# Antibody Fv variants against a Microviridae nonstructural protein

The target was a nonstructural protein from Microviridae sp., possibly a single domain of it.

Target sequence: MRLEIFSVFDIALGAFGRPMFLNSVGQAMRSFSDEVNRKSDDNNMYRHPEDFALFHCGTWVDDDGSFEVFDRPQRLTNAVDVLVKEN

Starting Fv, numbered sequentially along each chain: VH: EVQLVESGGGLVQPGGSLRLSCATSGYTFSNSSIHWMRQAPGKGLEWVAGIIVKSGKTSHNQRFMDRFTISVDKSTSTAYMQMNSLRAEDTAVYYCARDNIILEIEGPVRFDVWGQGTLVTVSS VL: DIQMTQSPSSLSASVGDRVTITCRASQDIQKNLNWYQQKPGKAPKLLIYYTEILQSGVPSRFSGSGSGTDYTLTISSLQPEDFATYYCQQGYNAPLTFGQGTKVEIK

This is the structural model for those sequences.
């Protein structure tokens, strides 16, 4: 089994968040889009989407417990690009 | 809506110069890199140069490195490409395009918005 | 420099056909492979980035796959508006490079 590793970068903190282990890039994109569009006062990605971007960091492989990491995190999308705009 | 509009193309004699402009609107200019591609008539796409708007860092296709210079003017949200010592083989449609980035460091590049292109013809 | 080799250089197909275009990089590009569509007289349009992610507004009949050096664009059921030239592009390292293009024509 292989899990893909993702993290959200927060420019206000200057840091990547805790890694998320998901089954696919598609799952990560849907989960990120859903969270960005969750309208709540405690959701900084909804309130400040200009500060966040989703990255793909590598793969975890259960056969040997190894991490296959990229040379650097690979940007998938910015939060502003998945935010649903109201008319 | 995000828009890029090229201008400054035209007919020029060999050895001449042109400055191409890429006017941008509809987004935060500093959150991008701007790139120039070219396409000779009936040919494929070729990357010429790029610039990270926030840092001013440039990258160039070494085939053109001493003839083409890329720059930005943040106050007008415009990128430029100065083309010098033009040759007949530089005849092409020139496109500007952006990658929408929030990090200042260099990363993987894709071109999500393109201008419509400006034609440069170099002939006697 | 990373060379990108597309195959085929052209193809003829009918509306409703499944179309497959391949792109090979001269070295590992870590899934940083983008696909563009270009119609005559128009700028290229981004279809797919990072191997498999559809750009906003792109129909789901387009899909991408691959890893390492070998990448594929698939159109599951060709539509009249899909007759165009398609380019792959690696975004991994400068100089950024494109494949030579694949022209998809009506049969």
């Amino acid at each position: 089994m292989r899990l893909e590793i993702f993290s959200v970068f927060d420019i206000a903190l200057g840091a990547f968040g805790r890694p998320m282990f998901l089954n696919s890039v598609g799952q990560a994109m849907r989960s990120f889009s859903d969270e960005v569009n969750r309208k709540s006062d405690d959701n900084n990605m909804y309130r400040h989407p200009e500060d966040f971007a989703l990255f793909h960091c590598g793969t975890w492989v259960d056969d040997d417990g190894s991490f296959e990491v990229f040379d650097r995190p690979q940007r998938l999308t910015n939060a502003v690009d998945v935010l649903v705009k109201e008319n | 809506e995000v828009q890029l509009v090229e201008s400054g193309g035209g007919l020029v004699q060999p050895g001449g110069s042109l400055r191409l402009s890429c006017a941008t609107s509809g987004y935060t200019f500093s959150n991008s890199s701007i790139h120039w591609m070219r396409q000779a008539p009936g040919k494929g796409l070729e990357w010429v140069a790029g610039i990270i708007v926030k840092s001013g860092k440039t990258s160039h296709n070494q085939r053109f490195m001493d003839r083409f210079t890329i720059s930005v003017d943040k106050s007008t949200s415009t990128a430029y490409m100065q083309m010098n010592s033009l040759r007949a083989e530089d005849t092409a449609v020139y496109y500007c395009a952006r990658d929408n980035i929030i990090l200042e460091i260099e990363g993987p590049v894709r071109f999500d918005v393109w201008g419509q292109g400006t034609l440069v013809t170099v002939s006697s | 420099d990373i060379q990108m080799t597309q195959s085929p250089s052209s193809l003829s197909a009918s509306v409703g056909d499944r179309v497959t275009i391949t792109c090979r990089a001269s070295q590992d590009i870590q899934k940083n492979l983008n696909w563009y569509q270009q119609k005559p007289g128009k700028a290229p349009k981004l279809l797919i980035y990072y191997t498999e992610i559809l750009q906003s507004g792109v129909p789901s009949r387009f899909s991408g796959s691959g890893s390492g050096t070998d990448y594929t664009l698939t159109i599951s059921s060709l539509q009249p508006e899909d007759f165009a030239t398609y380019y792959c592009q690696q975004g991994y390292n400068a100089p950024l490079t494109f494949g030579q293009g694949t022209k998809v024509e009506i049969k």

All structures and binding effects described here were predicted by computation, and none was measured.

## The heavy CDR3 tip and light-chain loops

Heavy L103E with light Y92N left predicted binding about the same, so the starting Fv remained the working design. In CDR-H3, leucine 103 had rested against target F9 and F55. Glutamate lay against target F9 and I11 instead, while heavy I105 took up contact with F9 and F55, perhaps compensating. In CDR-L3, asparagine 92 kept the backbone hydrogen bond to target R72 but lost the tyrosine's bond to target D71.

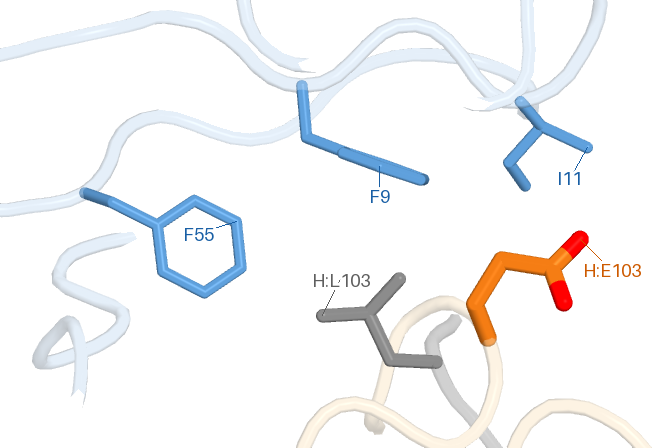
Heavy L103E beside target F9, I11 and F55, with the old side chain in gray, the new one in orange and target residues in blue. Dashes in these pictures mark polar contacts in a single prediction; the discussion ignores those that don't recur across predictions.

Light I53V, in CDR-L2, was expected neither to help nor to hurt and was not kept. Isoleucine had reached target V25, M29 and L76, whereas the shorter valine met only M29. The extra nonpolar contact apparently contributed little.

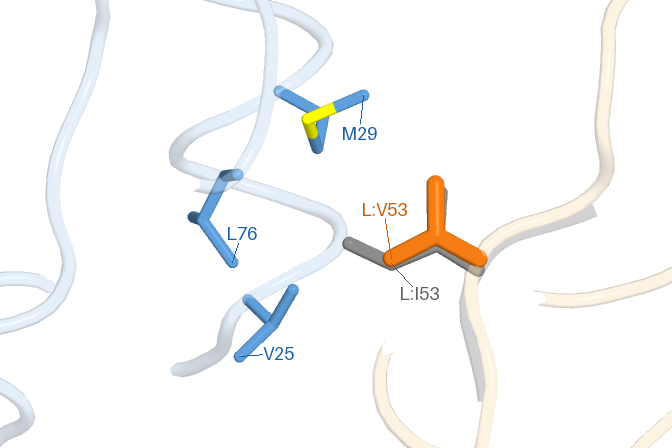
Light I53V near target V25, M29 and L76.

Pairing heavy G107N with light Y50R also made no real predicted difference, and the working design stayed as it was. Heavy 107 only grazed the target, at R72 as glycine and at R72 and P73 as asparagine. In CDR-L2, tyrosine 50 had hydrogen-bonded to target H56 and lain against H56, Q74 and L76. Arginine gave up that packing but bonded to both H56 and Q74, which may have evened out the exchange.

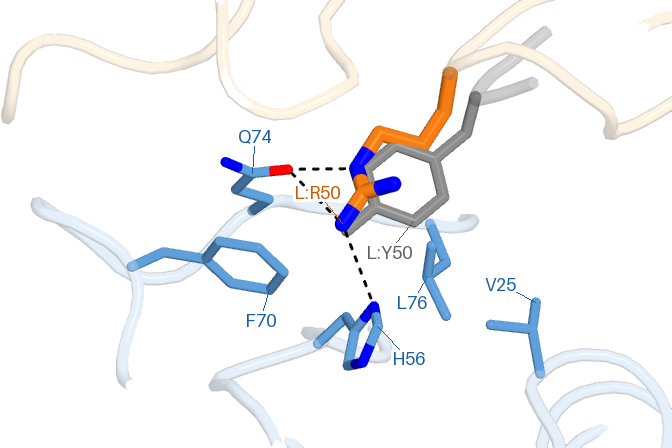
Light Y50R among target V25, H56, F70, Q74 and L76.

Light K31Y brought a predicted gain and entered the working design. The CDR-L1 lysine had made no lasting contact, but tyrosine settled against target F70. New hydrogen bonds to target Q74 also formed from light Y50 and the backbone of light Q30. A ring probably suited the exposed phenylalanine better than a flexible, charged chain, and may have steadied its neighbors.

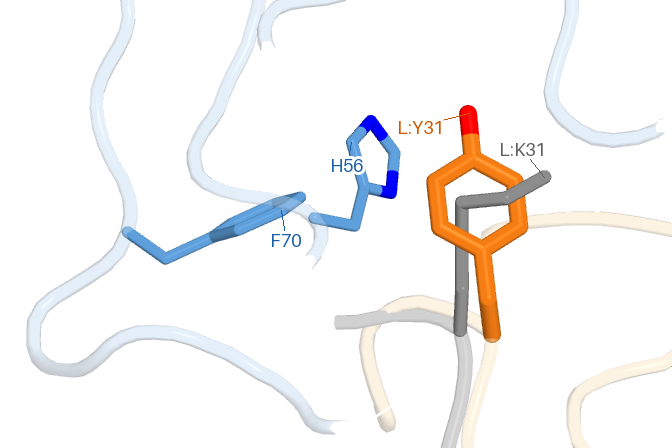
Light K31Y beside target H56 and F70.

Light Y50H with light Y92T was expected to hurt and was dropped. Histidine preserved the tyrosine's bonds to target H56 and Q74 and its packing there and at L76. Threonine 92 made a backbone bond to target R72, where tyrosine had by now only brushed D71 and Q74. Some contacts appeared elsewhere, but light N32 lost its bond to target Q74, and heavy L103 left target F16. Those losses may have mattered, though neither change could be blamed individually.

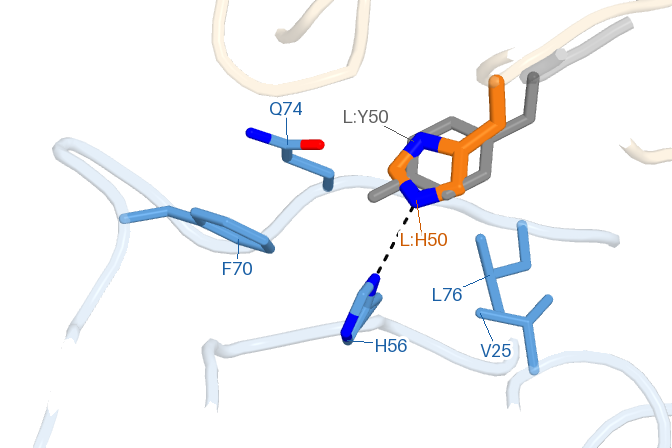
Light Y50H with target V25, H56, F70, Q74 and L76.

## Around target D81, M29 and F70

On its own, heavy N100E produced a predicted loss and was set aside. This CDR-H3 asparagine had made backbone hydrogen bonds to target R75 and N78. Glutamate kept only the R75 bond and placed a negative charge near target D81, so repulsion was a likely cause. Heavy L103 also lost contact with target F16, while light Y92 regained its bond to target D71.

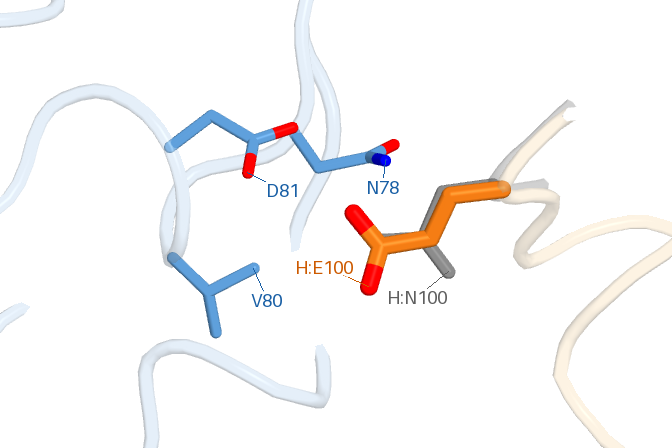
Heavy N100E near target N78, V80 and D81.

The combination of light I53S and light Y92F was expected to help, and both changes joined the working design. Serine 53 only skimmed target M29 and L76, giving up the isoleucine's packing against them and V25. Phenylalanine 92 was as peripheral as the tyrosine had been, just brushing target Q74. The framework residue light Y49 gained contact with target T77. A smaller residue at 53 may have let this region settle closer, but the variant did not separate the two changes.

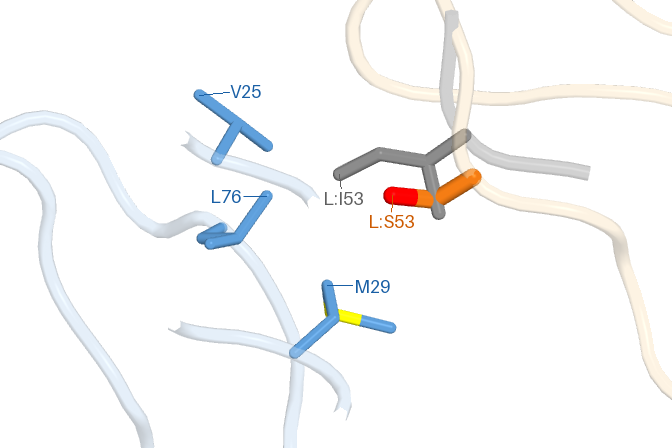
Light I53S beside target V25, M29 and L76.

A large predicted loss followed heavy I102V with light Y31R, and neither was kept. In CDR-H3, isoleucine 102 had sat against target F52 and A53, whereas valine met F9, I11, D51 and A53. Tyrosine 31 had been lying against target H56 and F70, but arginine left both and only grazed target V25. The backbone bond from light Q30 to target Q74 also disappeared. Losing the ring was a plausible cause, given the earlier result with lysine, although the shift at heavy 102 could have contributed.

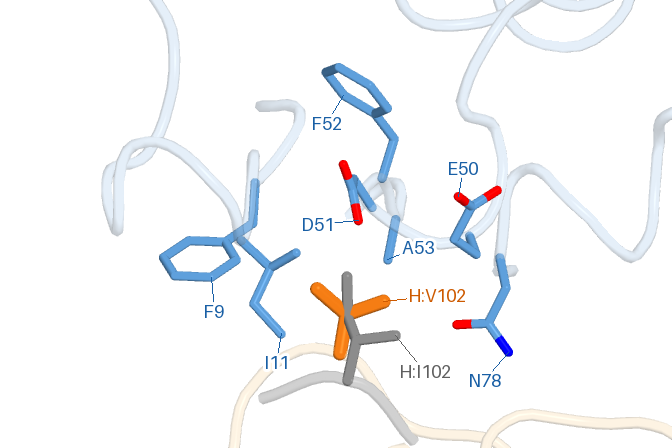
Heavy I102V among target F9, I11, E50, D51, F52, A53 and N78.

Heavy D112M with light Y31F was expected to hurt badly and was discarded. Methionine removed a CDR-H3 negative charge near target D81 while making little contact itself, and phenylalanine kept the tyrosine's packing against target H56 and F70. Heavy N100 gained a bond to D81, but heavy L103 lost target F16 and light Y49 lost its packing against target T77. The contacts at the changed positions did not explain so large a loss.

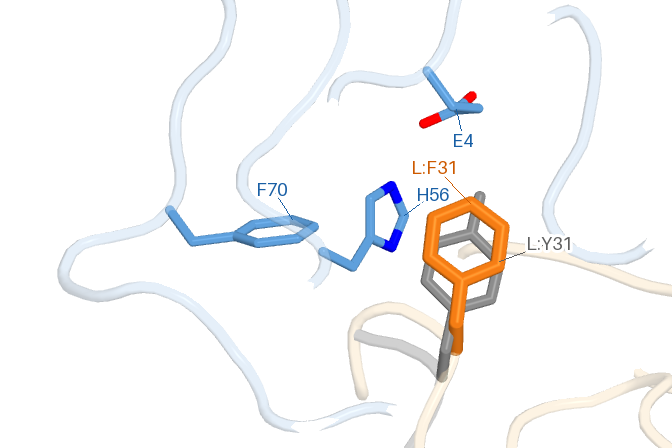
Light Y31F with target E4, H56 and F70.

## Around target H56 and Q74

Light N32F with light E52Y gave a large predicted loss, leaving the working design unchanged. Asparagine 32 in CDR-L1 had hydrogen-bonded to target Q74, and glutamate 52 in CDR-L2 had lain against target V25. The variant could not be placed reliably on the target, so its contacts were unknown. Phenylalanine has no side-chain group to replace the asparagine's bond, and either new ring might have crowded the interface.

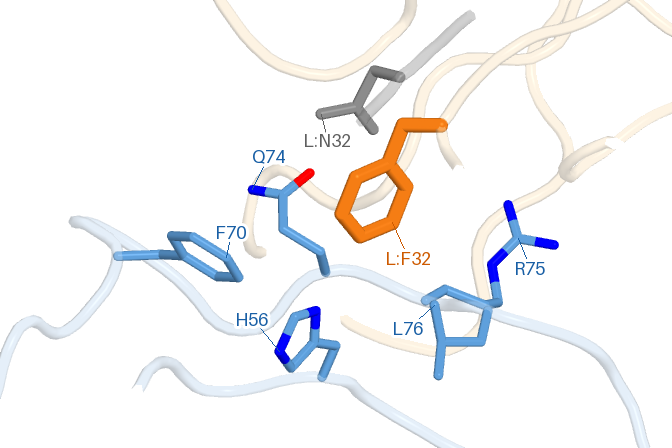
Light N32F near target H56, F70, Q74, R75 and L76.

Combining heavy N100S with light N32F was likewise expected to hurt severely, and the pair was rejected. No dependable bound arrangement emerged to show what became of the backbone bonds from heavy 100 to target R75 and N78, or of the bond from light 32 to target Q74. The recurrence pointed toward N32F and suggested that a small polar residue suited that position, although N32F was never tried alone.

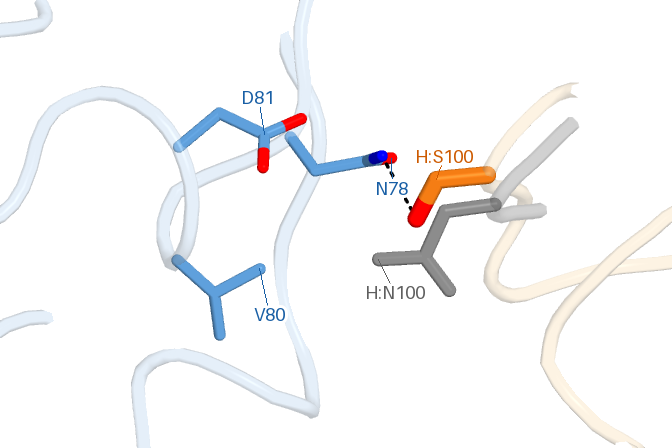
Heavy N100S beside target N78, V80 and D81.

For light Y50R with light E52R, the prediction was a large loss, and neither change was carried forward. Tyrosine 50 had been contacting target V25, H56, Q74 and L76 and bonding to H56 and Q74, while glutamate 52 touched V25. The variant's position on the target was too uncertain to interpret. Because Y50R had been tolerated in the starting Fv alongside heavy G107N, the cause might have been the charge reversal at 52, the adjacent positive charges or the altered surroundings.

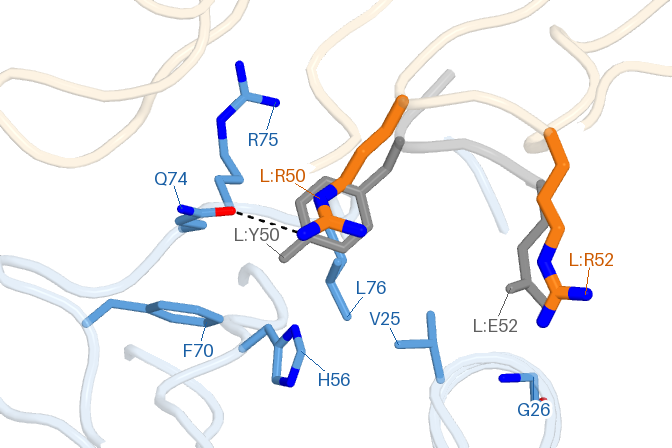
Light Y50R and E52R with target V25, G26, H56, F70, Q74, R75 and L76.

Light Q30L alone was expected to hurt, so the working design kept its glutamine. Leucine still rested against target F70, but this CDR-L1 position lost its backbone bond to target Q74. Light Y31 also came away from F70, and light Y50 lost its bond to Q74. Since leucine has the same backbone groups as glutamine, the effect probably came from a shift of the loop.

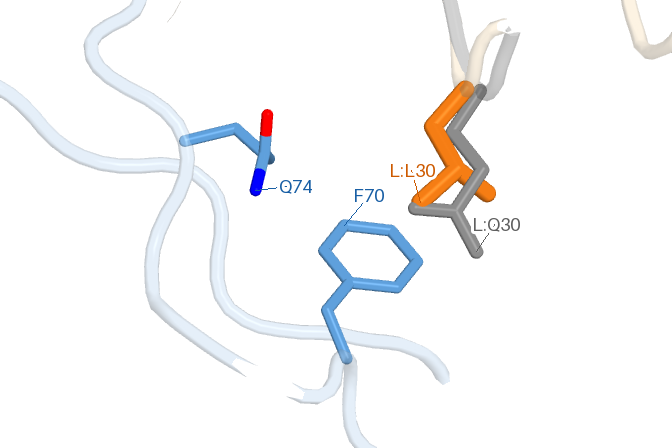
Light Q30L beside target F70 and Q74.

Light Y50K led to a large predicted loss and was not adopted. The model found no trustworthy placement for this variant. Lysine can donate hydrogen bonds, but it lacks the flat surface of tyrosine, histidine or arginine, and may have been unable to hold target H56 and Q74 while covering V25 and L76.

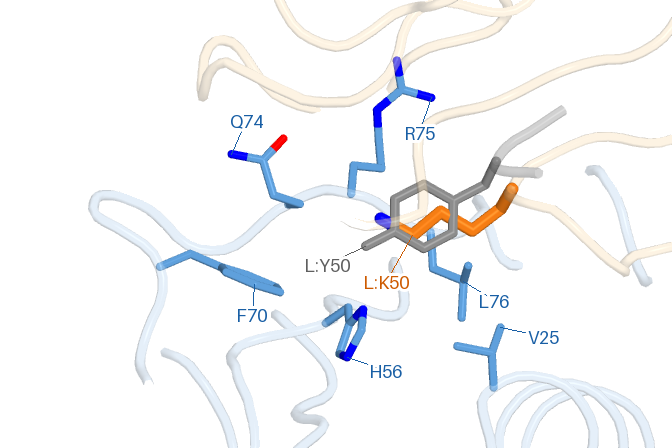
Light Y50K among target V25, H56, F70, Q74, R75 and L76.

Light Y50F was also expected to hurt greatly and was left out. Again the complex could not be modelled with confidence. Phenylalanine differs from tyrosine only by the hydroxyl, so the result suggested that hydrogen bonding to target H56 and Q74 was important and that a ring alone was insufficient.

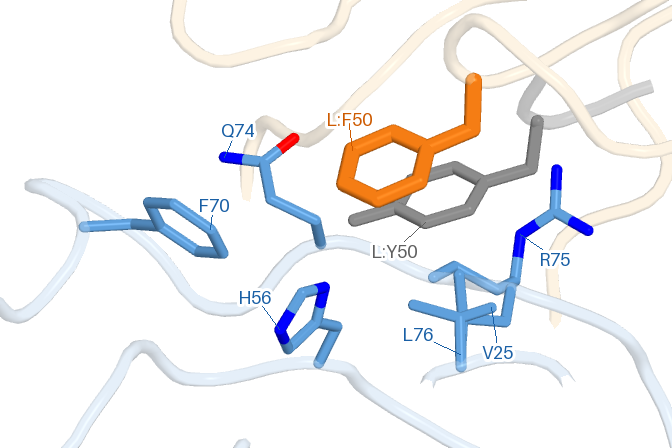
Light Y50F among target V25, H56, F70, Q74, R75 and L76.

## Along the target strand from Q74 to N78

Heavy N100Q with light S53L came out as a large predicted loss and was not retained. Glutamine preserved the backbone bonds to target R75 and N78. Leucine pressed against target V25 and M29, where serine had made only glancing contact with M29 and L76. Meanwhile, light Y49 lost its bond and packing at target T77, and light E52 left V25. Leucine may have displaced these neighbors, but isoleucine had been accommodated earlier, and a contribution from N100Q could not be excluded.

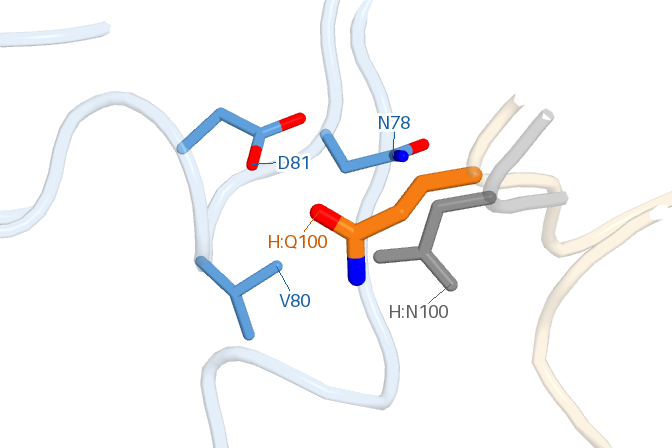
Heavy N100Q near target N78, V80 and D81.

Heavy P108S with light Q30L yielded a predicted gain, and both entered the working design. In CDR-H3, proline 108 had simply lain against target Q74. Serine moved the contact to target R75, resting against it and forming hydrogen bonds that involved both residues' backbones. Unlike proline, serine has a backbone NH and a hydroxyl to offer an exposed strand. Light F92 also gained packing against target R72, and light N93 bonded to it. Leucine 30 behaved as before, keeping target F70 while the same nearby contacts were lost. Because Q30L alone had been a predicted loss in this same working design, P108S was the likely source of the gain.

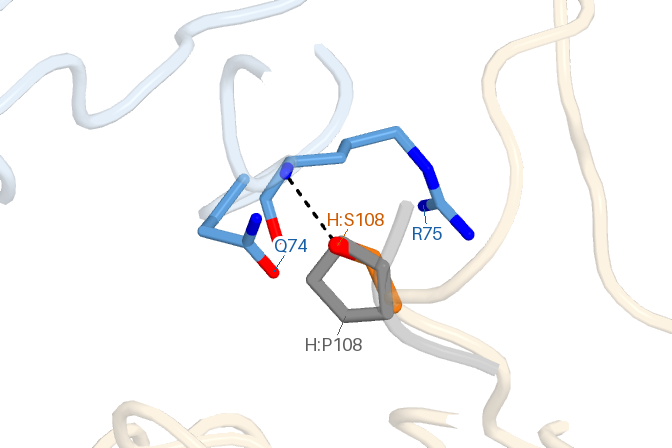
Heavy P108S beside target Q74 and R75.

## The resulting interface

The best design carried heavy P108S and light Q30L, K31Y, I53S and Y92F. Its predicted binding was far better than that of the starting Fv, and its interface was modelled with confidence.

Best design: VH: EVQLVESGGGLVQPGGSLRLSCATSGYTFSNSSIHWMRQAPGKGLEWVAGIIVKSGKTSHNQRFMDRFTISVDKSTSTAYMQMNSLRAEDTAVYYCARDNIILEIEGSVRFDVWGQGTLVTVSS VL: DIQMTQSPSSLSASVGDRVTITCRASQDILYNLNWYQQKPGKAPKLLIYYTESLQSGVPSRFSGSGSGTDYTLTISSLQPEDFATYYCQQGFNAPLTFGQGTKVEIK

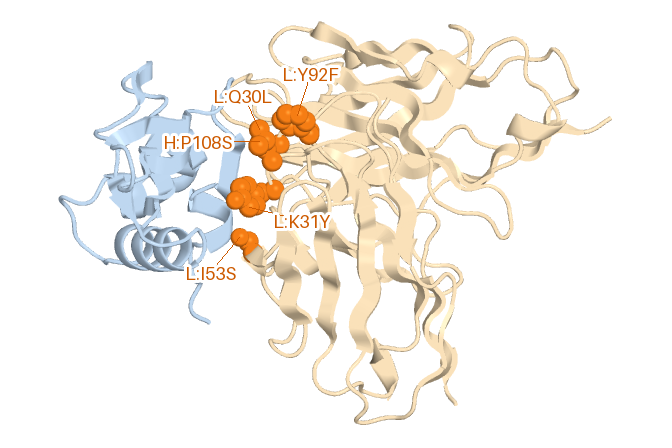
The whole final complex, with the target in pale blue, the binder in pale orange and side chains that differ from the start as orange spheres.

The predictions favored a binder that satisfied the polar groups of the target from R72 to N78. Heavy D99 supplied a salt bridge to target R75, heavy N100 made backbone bonds to R75 and N78, and heavy S108 and R110 bonded to the strand's backbone. At heavy 108, a small hydrogen-bonding residue was preferred to proline. Light N32 held target Q74, light Y49 held T77, and heavy E106 with light F92 and N93 engaged R72.

Beside that strand, the predictions favored tyrosine at light 50, combining packing with hydrogen bonding at target H56, and tyrosine at light 31, near target H56 and F70. Nonpolar heavy I102 and L103 covered target F9, F16, F52, A53 and F55, although glutamate at 103 was tolerated in one pairing. Light 53 needed little bulk, and serine sufficed.

The clearest changes to avoid, as predicted, were lysine or phenylalanine at light 50 and glutamate at heavy 100, near target D81. Leucine at light 30 was unfavorable without heavy S108. Phenylalanine at light 32 and arginine at light 31 also looked risky, though both were tried only alongside other changes.